# Reshaping a minibinder's interface with a Priestia immunity protein

The target was a contact-dependent growth inhibition system immunity protein from Priestia, possibly a single domain of it: MLEEKMWLLIEEFEELSEFLGGYFHQDMEPLEEVWAEIVENANRKNTTLLLNDIDRFLNSNLSHIEKEEFIKENCDLYFPAINTTPLEWLIQMQIEFKKLLPSLKD

The starting design was a 79-residue minibinder: SSSFISIIRSFISRLIFRVQLKIHQLKARIKRYEQKIENADDDSDDGDDDREKRRELLRRLEELRIILIFLISILSSLS

Folding the sequences together gives this model.
Amino acid sequence: MLEEKMWLLIEEFEELSEFLGGYFHQDMEPLEEVWAEIVENANRKNTTLLLNDIDRFLNSNLSHIEKEEFIKENCDLYFPAINTTPLEWLIQMQIEFKKLLPSLKD
Amino acid sequence: SSSFISIIRSFISRLIFRVQLKIHQLKARIKRYEQKIENADDDSDDGDDDREKRRELLRRLEELRIILIFLISILSSLS
């Protein structure tokens, strides 16, 4: 996709891009520790904002290829090593955050 | 020729994009460390373990801020 479109998407889905880049960077700890950090930092407000961005992103008019490219550009996970695709992985993250949400403080 | 100049400008544009993306991602990482430090301060003043953890978080935050300044300088040189 065009670089200018990537910046528009990063701005449009700011909570999602910050989540991906902030936790899944080239110096990240093992995934179990990354998830523990995510849960430690989570509250109802930030998780609701993230879930809203994920939902809007998944239901957007972006093509499958464009959605996969956005995730790969903003996330340093090597998805083949964890036997998943970028888009399948994000859908699983959405499920996990929905499970987490009822237990979170305001 | 203007063709070669156009190719060089396209390469520099792509490089600027990559540096800007790295800066964006680094700002997100810094924000997460800032949140962790703020949460630790609210939690407790208890014990040497908590103080050591806070010092390590501050050290890593400073490292990230130094890298950010460097990347911004590279971006300025490319622009």
């Amino acid at each position: 996709m065009l670089e200018e479109k990537m910046w528009l998407l990063i701005e449009e889905f700011e909570e999602l891009s910050e989540f991906l880049g902030g936790y899944f960077h080239q110096d990240m700890e093992p995934l179990e520790e990354v998830w523990a950090e995510i849960v430690e930092n989570a509250n109802r407000k930030n998780t609701t904002l993230l879930l809203n961005d994920i939902d809007r992103f998944l239901n957007s008019n972006l093509s499958h290829i464009e959605k996969e490219e956005f995730i790969k550009e903003n996330c340093d996970l090597y998805f083949p090593a964890i036997n998943t695709t970028p888009l399948e992985w994000l859908i699983q993250m959405q499920i996990e955050f929905k499970k987490l949400l009822p237990s979170l403080k305001d | 020729s203007s063709s070669f100049i156009s190719i060089i400008r396209s390469f520099i544009s792509r490089l600027i994009f990559r540096v800007q993306l790295k800066i964006h991602q680094l700002k997100a990482r810094i924000k997460r460390y800032e949140q962790k430090i703020e949460n630790a301060d609210d939690d407790s003043d208890d014990g040497d373990d908590d103080r050591e953890k806070r010092r390590e978080l501050l050290r890593r935050l400073e490292e990230l801020r130094i890298i950010l300044i460097f990347l911004i300088s590279i971006l300025s040189s490319l622009s």

The binder's first helix lay across an acid-rich site on the target. Hydrophobic Met6, Trp7 and Ile10 formed one end, Glu18, Gly21, Gly22 and a loop carrying His25 and Asp27 formed the middle, and Glu37 and Asn41 lay at the other end, with Glu73 alongside.

All structures and binding changes here came from computational predictions, not measurements. Each variant was built on and compared with the best design so far, called the reference.

## 1. F17W and R29E

F17W with R29E appeared to impair predicted binding severely. The binder's Trp17 touched the same target residues as Phe17 had: Glu3, Met6 and Trp7. Its Glu29 stayed against target His25 but lost arginine's salt bridge to Asp27. Placing one carboxylate near another may have been costly, although the bulkier ring could also have contributed.

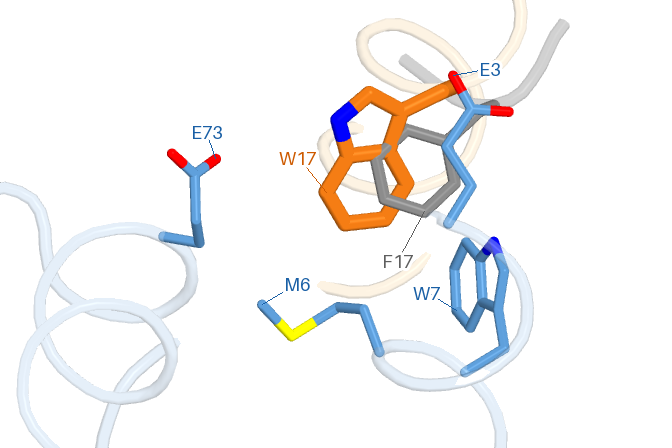
F17W beside target Glu3, Met6 and Trp7, with the old side chain gray, the new one orange and target residues blue. These views use one predicted model apiece and draw its polar contacts as dashes; the description keeps to bonds found in a majority of the models.

## 2. R32T

The R32T form of the binder was predicted to grip the target more tightly. Threonine kept arginine's packing against target Gly22 and Tyr23 and added a backbone hydrogen bond to Asn41. The binder's Gln35 also reached that asparagine, while its Asn39 hydrogen-bonded to Asn41 and the Glu40 backbone. The shorter side chain probably let this end of the helix settle closer. This variant became the reference.

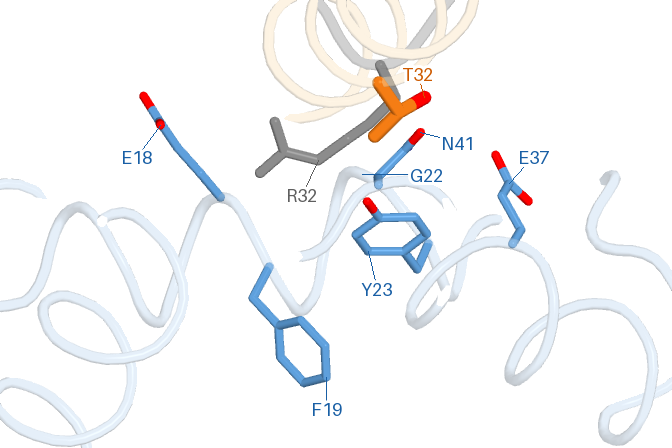
R32T with target Gly22, Tyr23 and Asn41.

## 3. R29V

According to the structural model, R29V left binding essentially unaffected. The binder's Arg29 had hydrogen-bonded to target His25 and paired with Asp27, whereas valine simply rested against Gly22 and His25. Nonpolar packing apparently compensated, so the lost salt bridge alone was unlikely to explain variant 1.

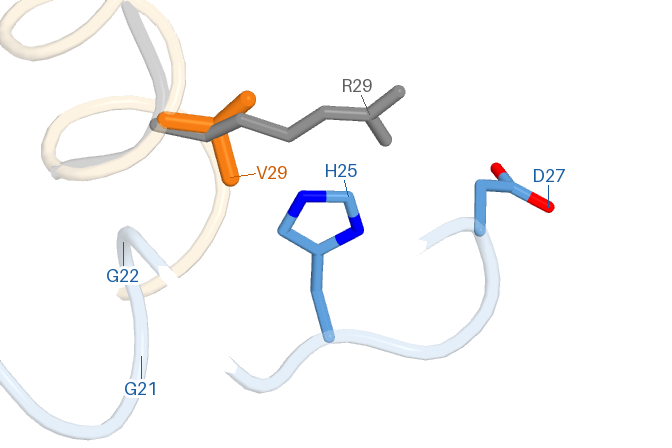
R29V with target Gly22, His25 and Asp27.

## 4. F17L and A28I

Following F17L and A28I, the complex showed greatly impaired predicted binding. The binder's Leu17 kept target Glu3 and Trp7 but traded Met6 for Glu4, while its Ile28 touched Gly21 as well as alanine's partner, Glu18. The binder shifted, and its His24, Gln25 and Thr32 lost their respective contacts with target Ser17, Gly21 and Tyr23. Isoleucine may have wedged the helices apart, or the aromatic ring may have been missed.

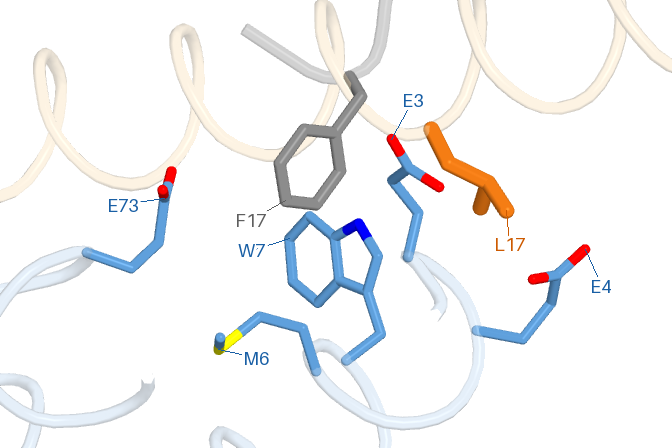
F17L with target Glu3, Glu4, Met6 and Trp7.

## 5. Q25V and A28D

Bearing Q25V and A28D, the binder was predicted to bind far less strongly, and it could not be placed reliably on the target. Its Gln25 had lain against target Gly21 and hydrogen-bonded to the Glu73 backbone, which a valine side chain cannot do. Aspartate at binder position 28 would have faced the like charge of target Glu18. Both explanations remained inferences.

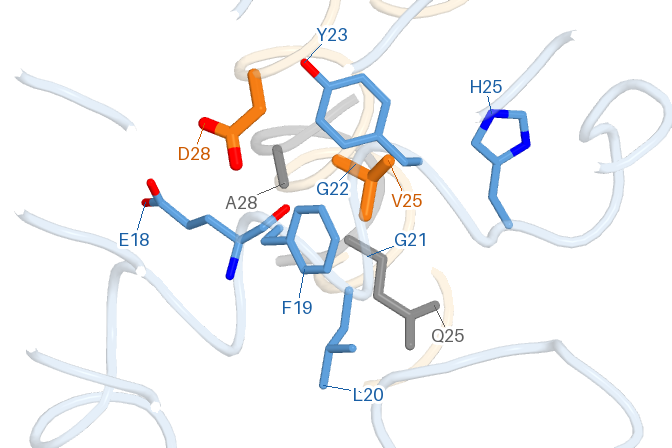
Q25V and A28D laid onto the earlier design's pose, near target Glu18, Gly21 and Gly22.

## 6. S13R and R18N

S13R with R18N appeared to have no real effect on predicted binding. The binder's Ser13 had only grazed target Glu3, and arginine found no lasting partner there. Its Asn18 lost the salt bridge that Arg18 had made with target Glu73, suggesting that this pair contributed little.

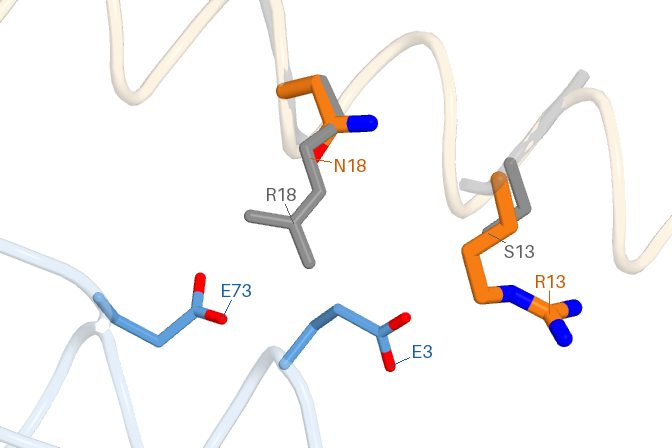
S13R and R18N with target Glu3 and Glu73.

## 7. F17Y

The F17Y form was expected to grip the target about as tightly as the reference. Tyrosine preserved phenylalanine's packing on target Glu3, Met6 and Trp7 and added a hydrogen bond to Glu73. Such a bond replaces bonds to water, which may explain the lack of net gain.

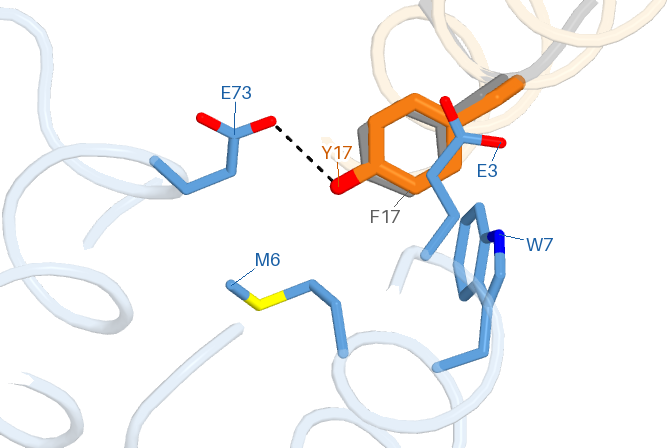
F17Y with target Glu3, Met6, Trp7 and Glu73.

## 8. R18N

According to the model, R18N alone left binding about the same. Asparagine only brushed target Glu73, arginine's former salt-bridge partner. This supported the reading of variant 6: the charge pair was dispensable.

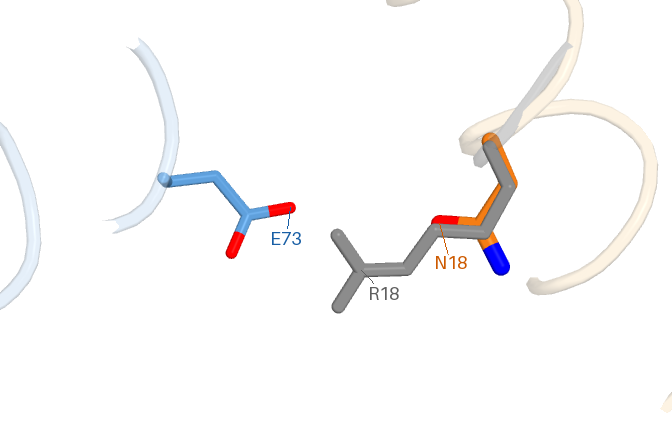
R18N with target Glu73.

## 9. F4I and Q20E

Following F4I and Q20E, the complex showed essentially unchanged predicted binding. Neither side chain at binder position 4 engaged the target consistently. At position 20, glutamate matched glutamine's shape and kept both its packing and its hydrogen bond with target Trp7.

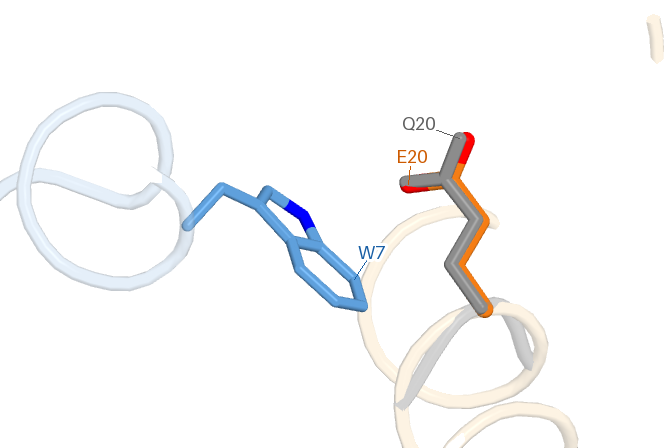
Q20E with target Trp7.

## 10. R14H and Q20E

Bearing R14H and Q20E, the binder was predicted to bind with similar strength. Its His14 hydrogen-bonded to target Glu3, which Arg14 had scarcely reached. Its Glu20 still leaned on target Trp7, this time without the hydrogen bond. These small polar changes either mattered little or offset each other.

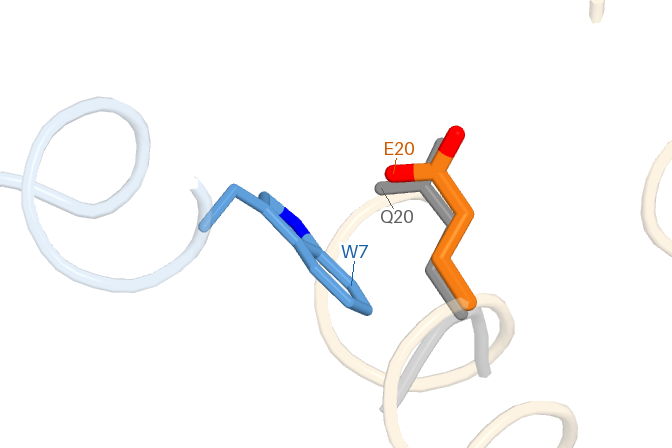
Q20E beside target Trp7.

## 11. S13L

S13L appeared to make no appreciable difference to predicted binding. Serine's marginal contact with target Glu3 disappeared, and leucine gained no stable replacement. A hydrophobic side chain probably had nothing to bury against at this edge of the interface.

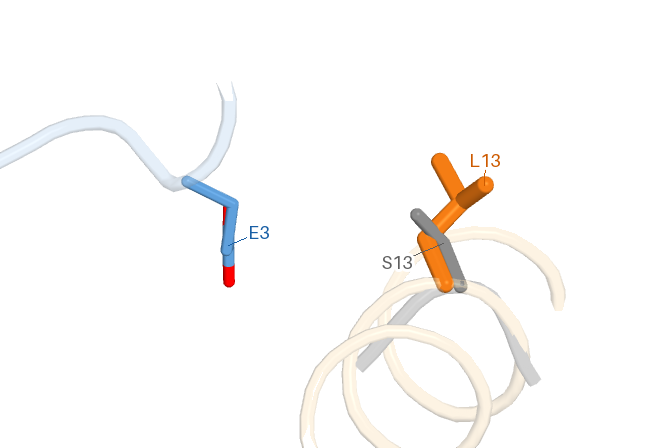
S13L with target Glu3.

## 12. Q25R and K36R

The form carrying Q25R and K36R gripped the target about as tightly in the model. The binder's Arg25 gave up glutamine's contacts with target Gly21 and the Glu73 backbone, instead touching Asn74, hydrogen-bonding to the Phe24 backbone and pairing with Asp76. Its Arg36 kept lysine's salt bridge to target Glu37, added one to Glu40 and made a backbone hydrogen bond to Asn41. The gains may have been balanced by the lost contacts.

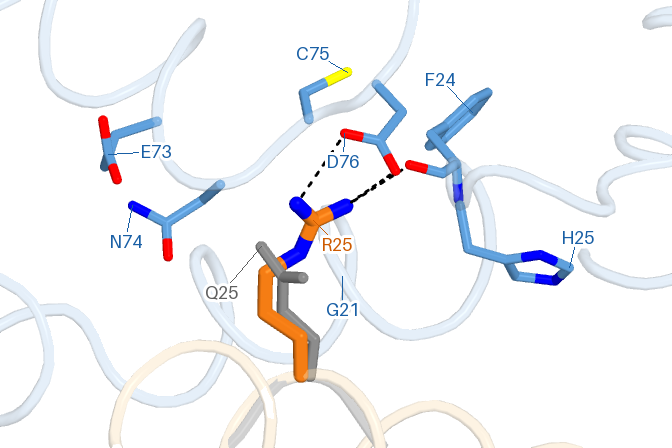
Q25R with target Gly21, Phe24, Glu73, Asn74 and Asp76.

## 13. R18Y and A28L

According to the model, R18Y with A28L decreased binding sharply, leaving no trustworthy arrangement of the complex. Binder Arg18 had paired with target Glu73, and binder Ala28 had sat against target Glu18. Because the salt bridge had been dispensable, crowding by leucine was the likelier cause, though tyrosine's bulk could not be excluded.

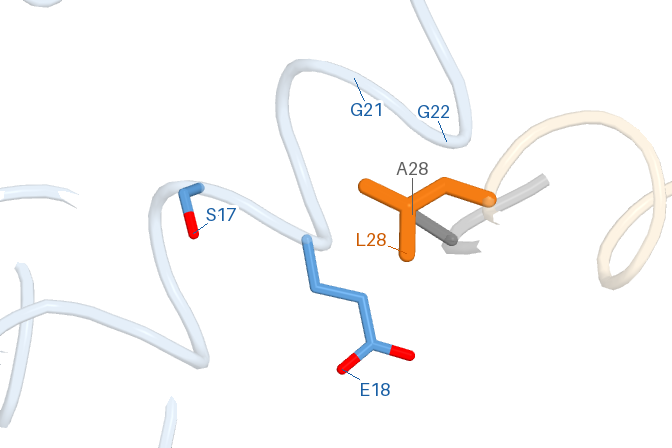
A28L with target Ser17, Glu18, Gly21 and Gly22.

## 14. A28L and Q35E

Following A28L and Q35E, the complex showed much poorer predicted binding. The binder's Leu28 still met target Glu18, but its His24, Lys31 and Thr32 lost their respective contacts with target Ser17, Glu18 and Gly22. Its Glu35 also lost glutamine's packing on target Asn41. Disruption on both sides of position 28 suggested that leucine propped the helix away, although the added negative charge may have hurt too.

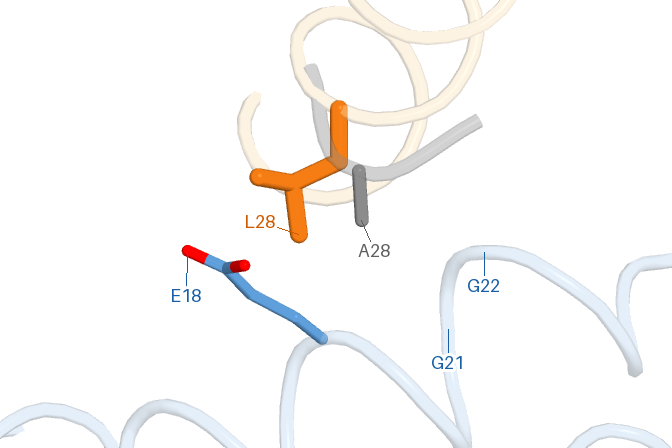
A28L with target Glu18, Gly21 and Gly22.

## 15. Q25K and D46K

Bearing Q25K and D46K, the binder was predicted to bind more strongly. Its Lys25 kept glutamine's contacts with target Gly21 and the Glu73 backbone, unlike arginine earlier, while also reaching Asn74 and pairing with Asp76. On the binder's second helix, Lys46 formed a salt bridge with target Glu40, where aspartate had had no regular partner. Binder Asn39 lost its hydrogen bond to target Asn41.

Both lysines suited the acidic surface, but neither was tested alone, so the gain belonged to the pair. This variant became the reference.

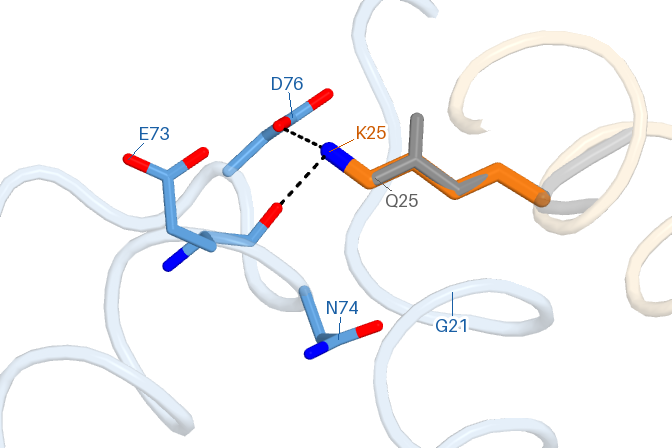
Q25K with target Gly21, Glu73, Asn74 and Asp76.

## 16. R29V

R29V, made on the new reference, appeared to have little effect on predicted binding. Valine again exchanged arginine's polar bonds to target His25 and Asp27 for packing on Gly22 and His25. The binder's Lys25 also lost touch with target Gly21, at no evident net cost.

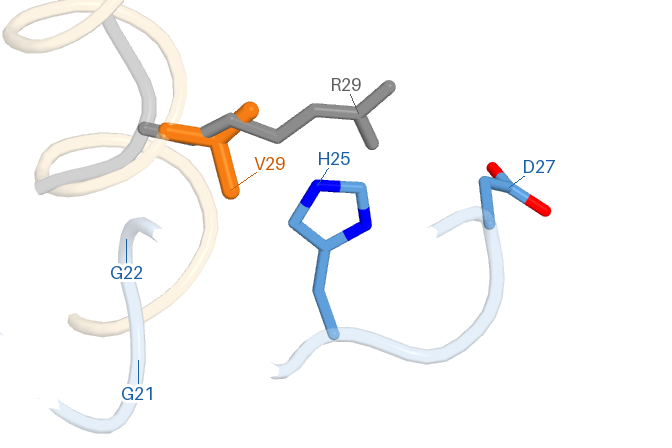
R29V beside target Gly21, Gly22, His25 and Asp27.

## 17. D49K and D50Y

The form carrying D49K and D50Y was predicted to grip the target about as tightly. Neither aspartate on the binder's second helix had held a target contact. Lys49 made none either, and Tyr50 only skimmed target Glu40. Removing negative charge seemingly achieved little without a close partner.

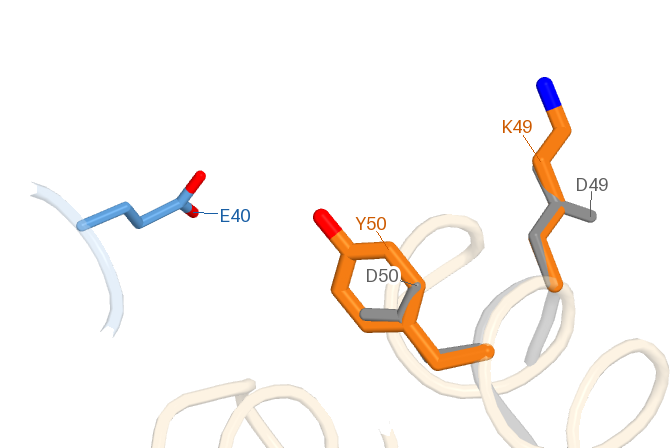
D49K and D50Y with target Glu40.

## What the target wants from a binder

The best design was variant 15, which combined R32T, Q25K and D46K and was predicted to bind far better than the starting design: SSSFISIIRSFISRLIFRVQLKIHKLKARIKTYEQKIENADDDSDKGDDDREKRRELLRRLEELRIILIFLISILSSLS

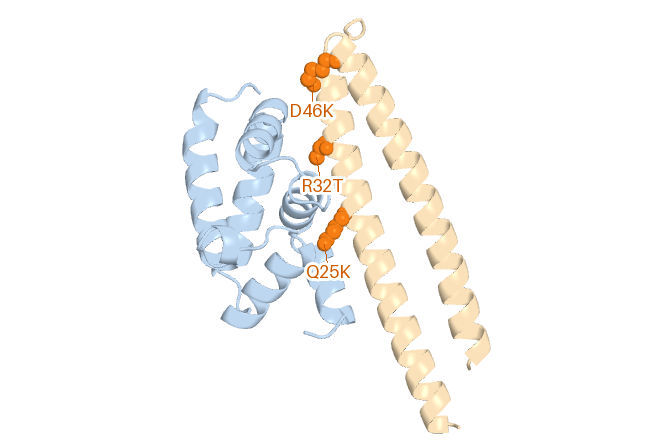
The final complex, with the target pale blue, the binder pale orange and side chains that differ from the start as orange spheres.

The predictions favored compact side chains where the binder's first helix crossed the target's Glu18 to Tyr23 stretch. Threonine at binder position 32 gave the only gain traced to a single substitution. Alanine looked safest at 28: every variant with isoleucine, leucine or aspartate there fared far worse, though each carried a second substitution.

At the hydrophobic end, phenylalanine and tyrosine served equally at binder position 17, while tryptophan and leucine appeared only in much weaker pairs. Binder Gln20, Leu21 and His24 completed the packing around target Trp7, with His24 also hydrogen-bonding to Ser17.

Along the acidic surface, the predictions favored binder Lys25 and Lys46 together, facing target Asp76 and Glu40. Binder Lys31, Lys36 and Arg60 paired with target Glu18, Glu37 and Asp27, although their individual worth was not established. Salt bridges did not always matter, since binder position 18 accepted asparagine and 29 accepted valine, and the changes at positions 4, 13, 14, 49 and 50 brought no evident gain. Overall, the predictions argued against bulk at binder position 28 and, less certainly, against acidic side chains at 28, 29 and 35.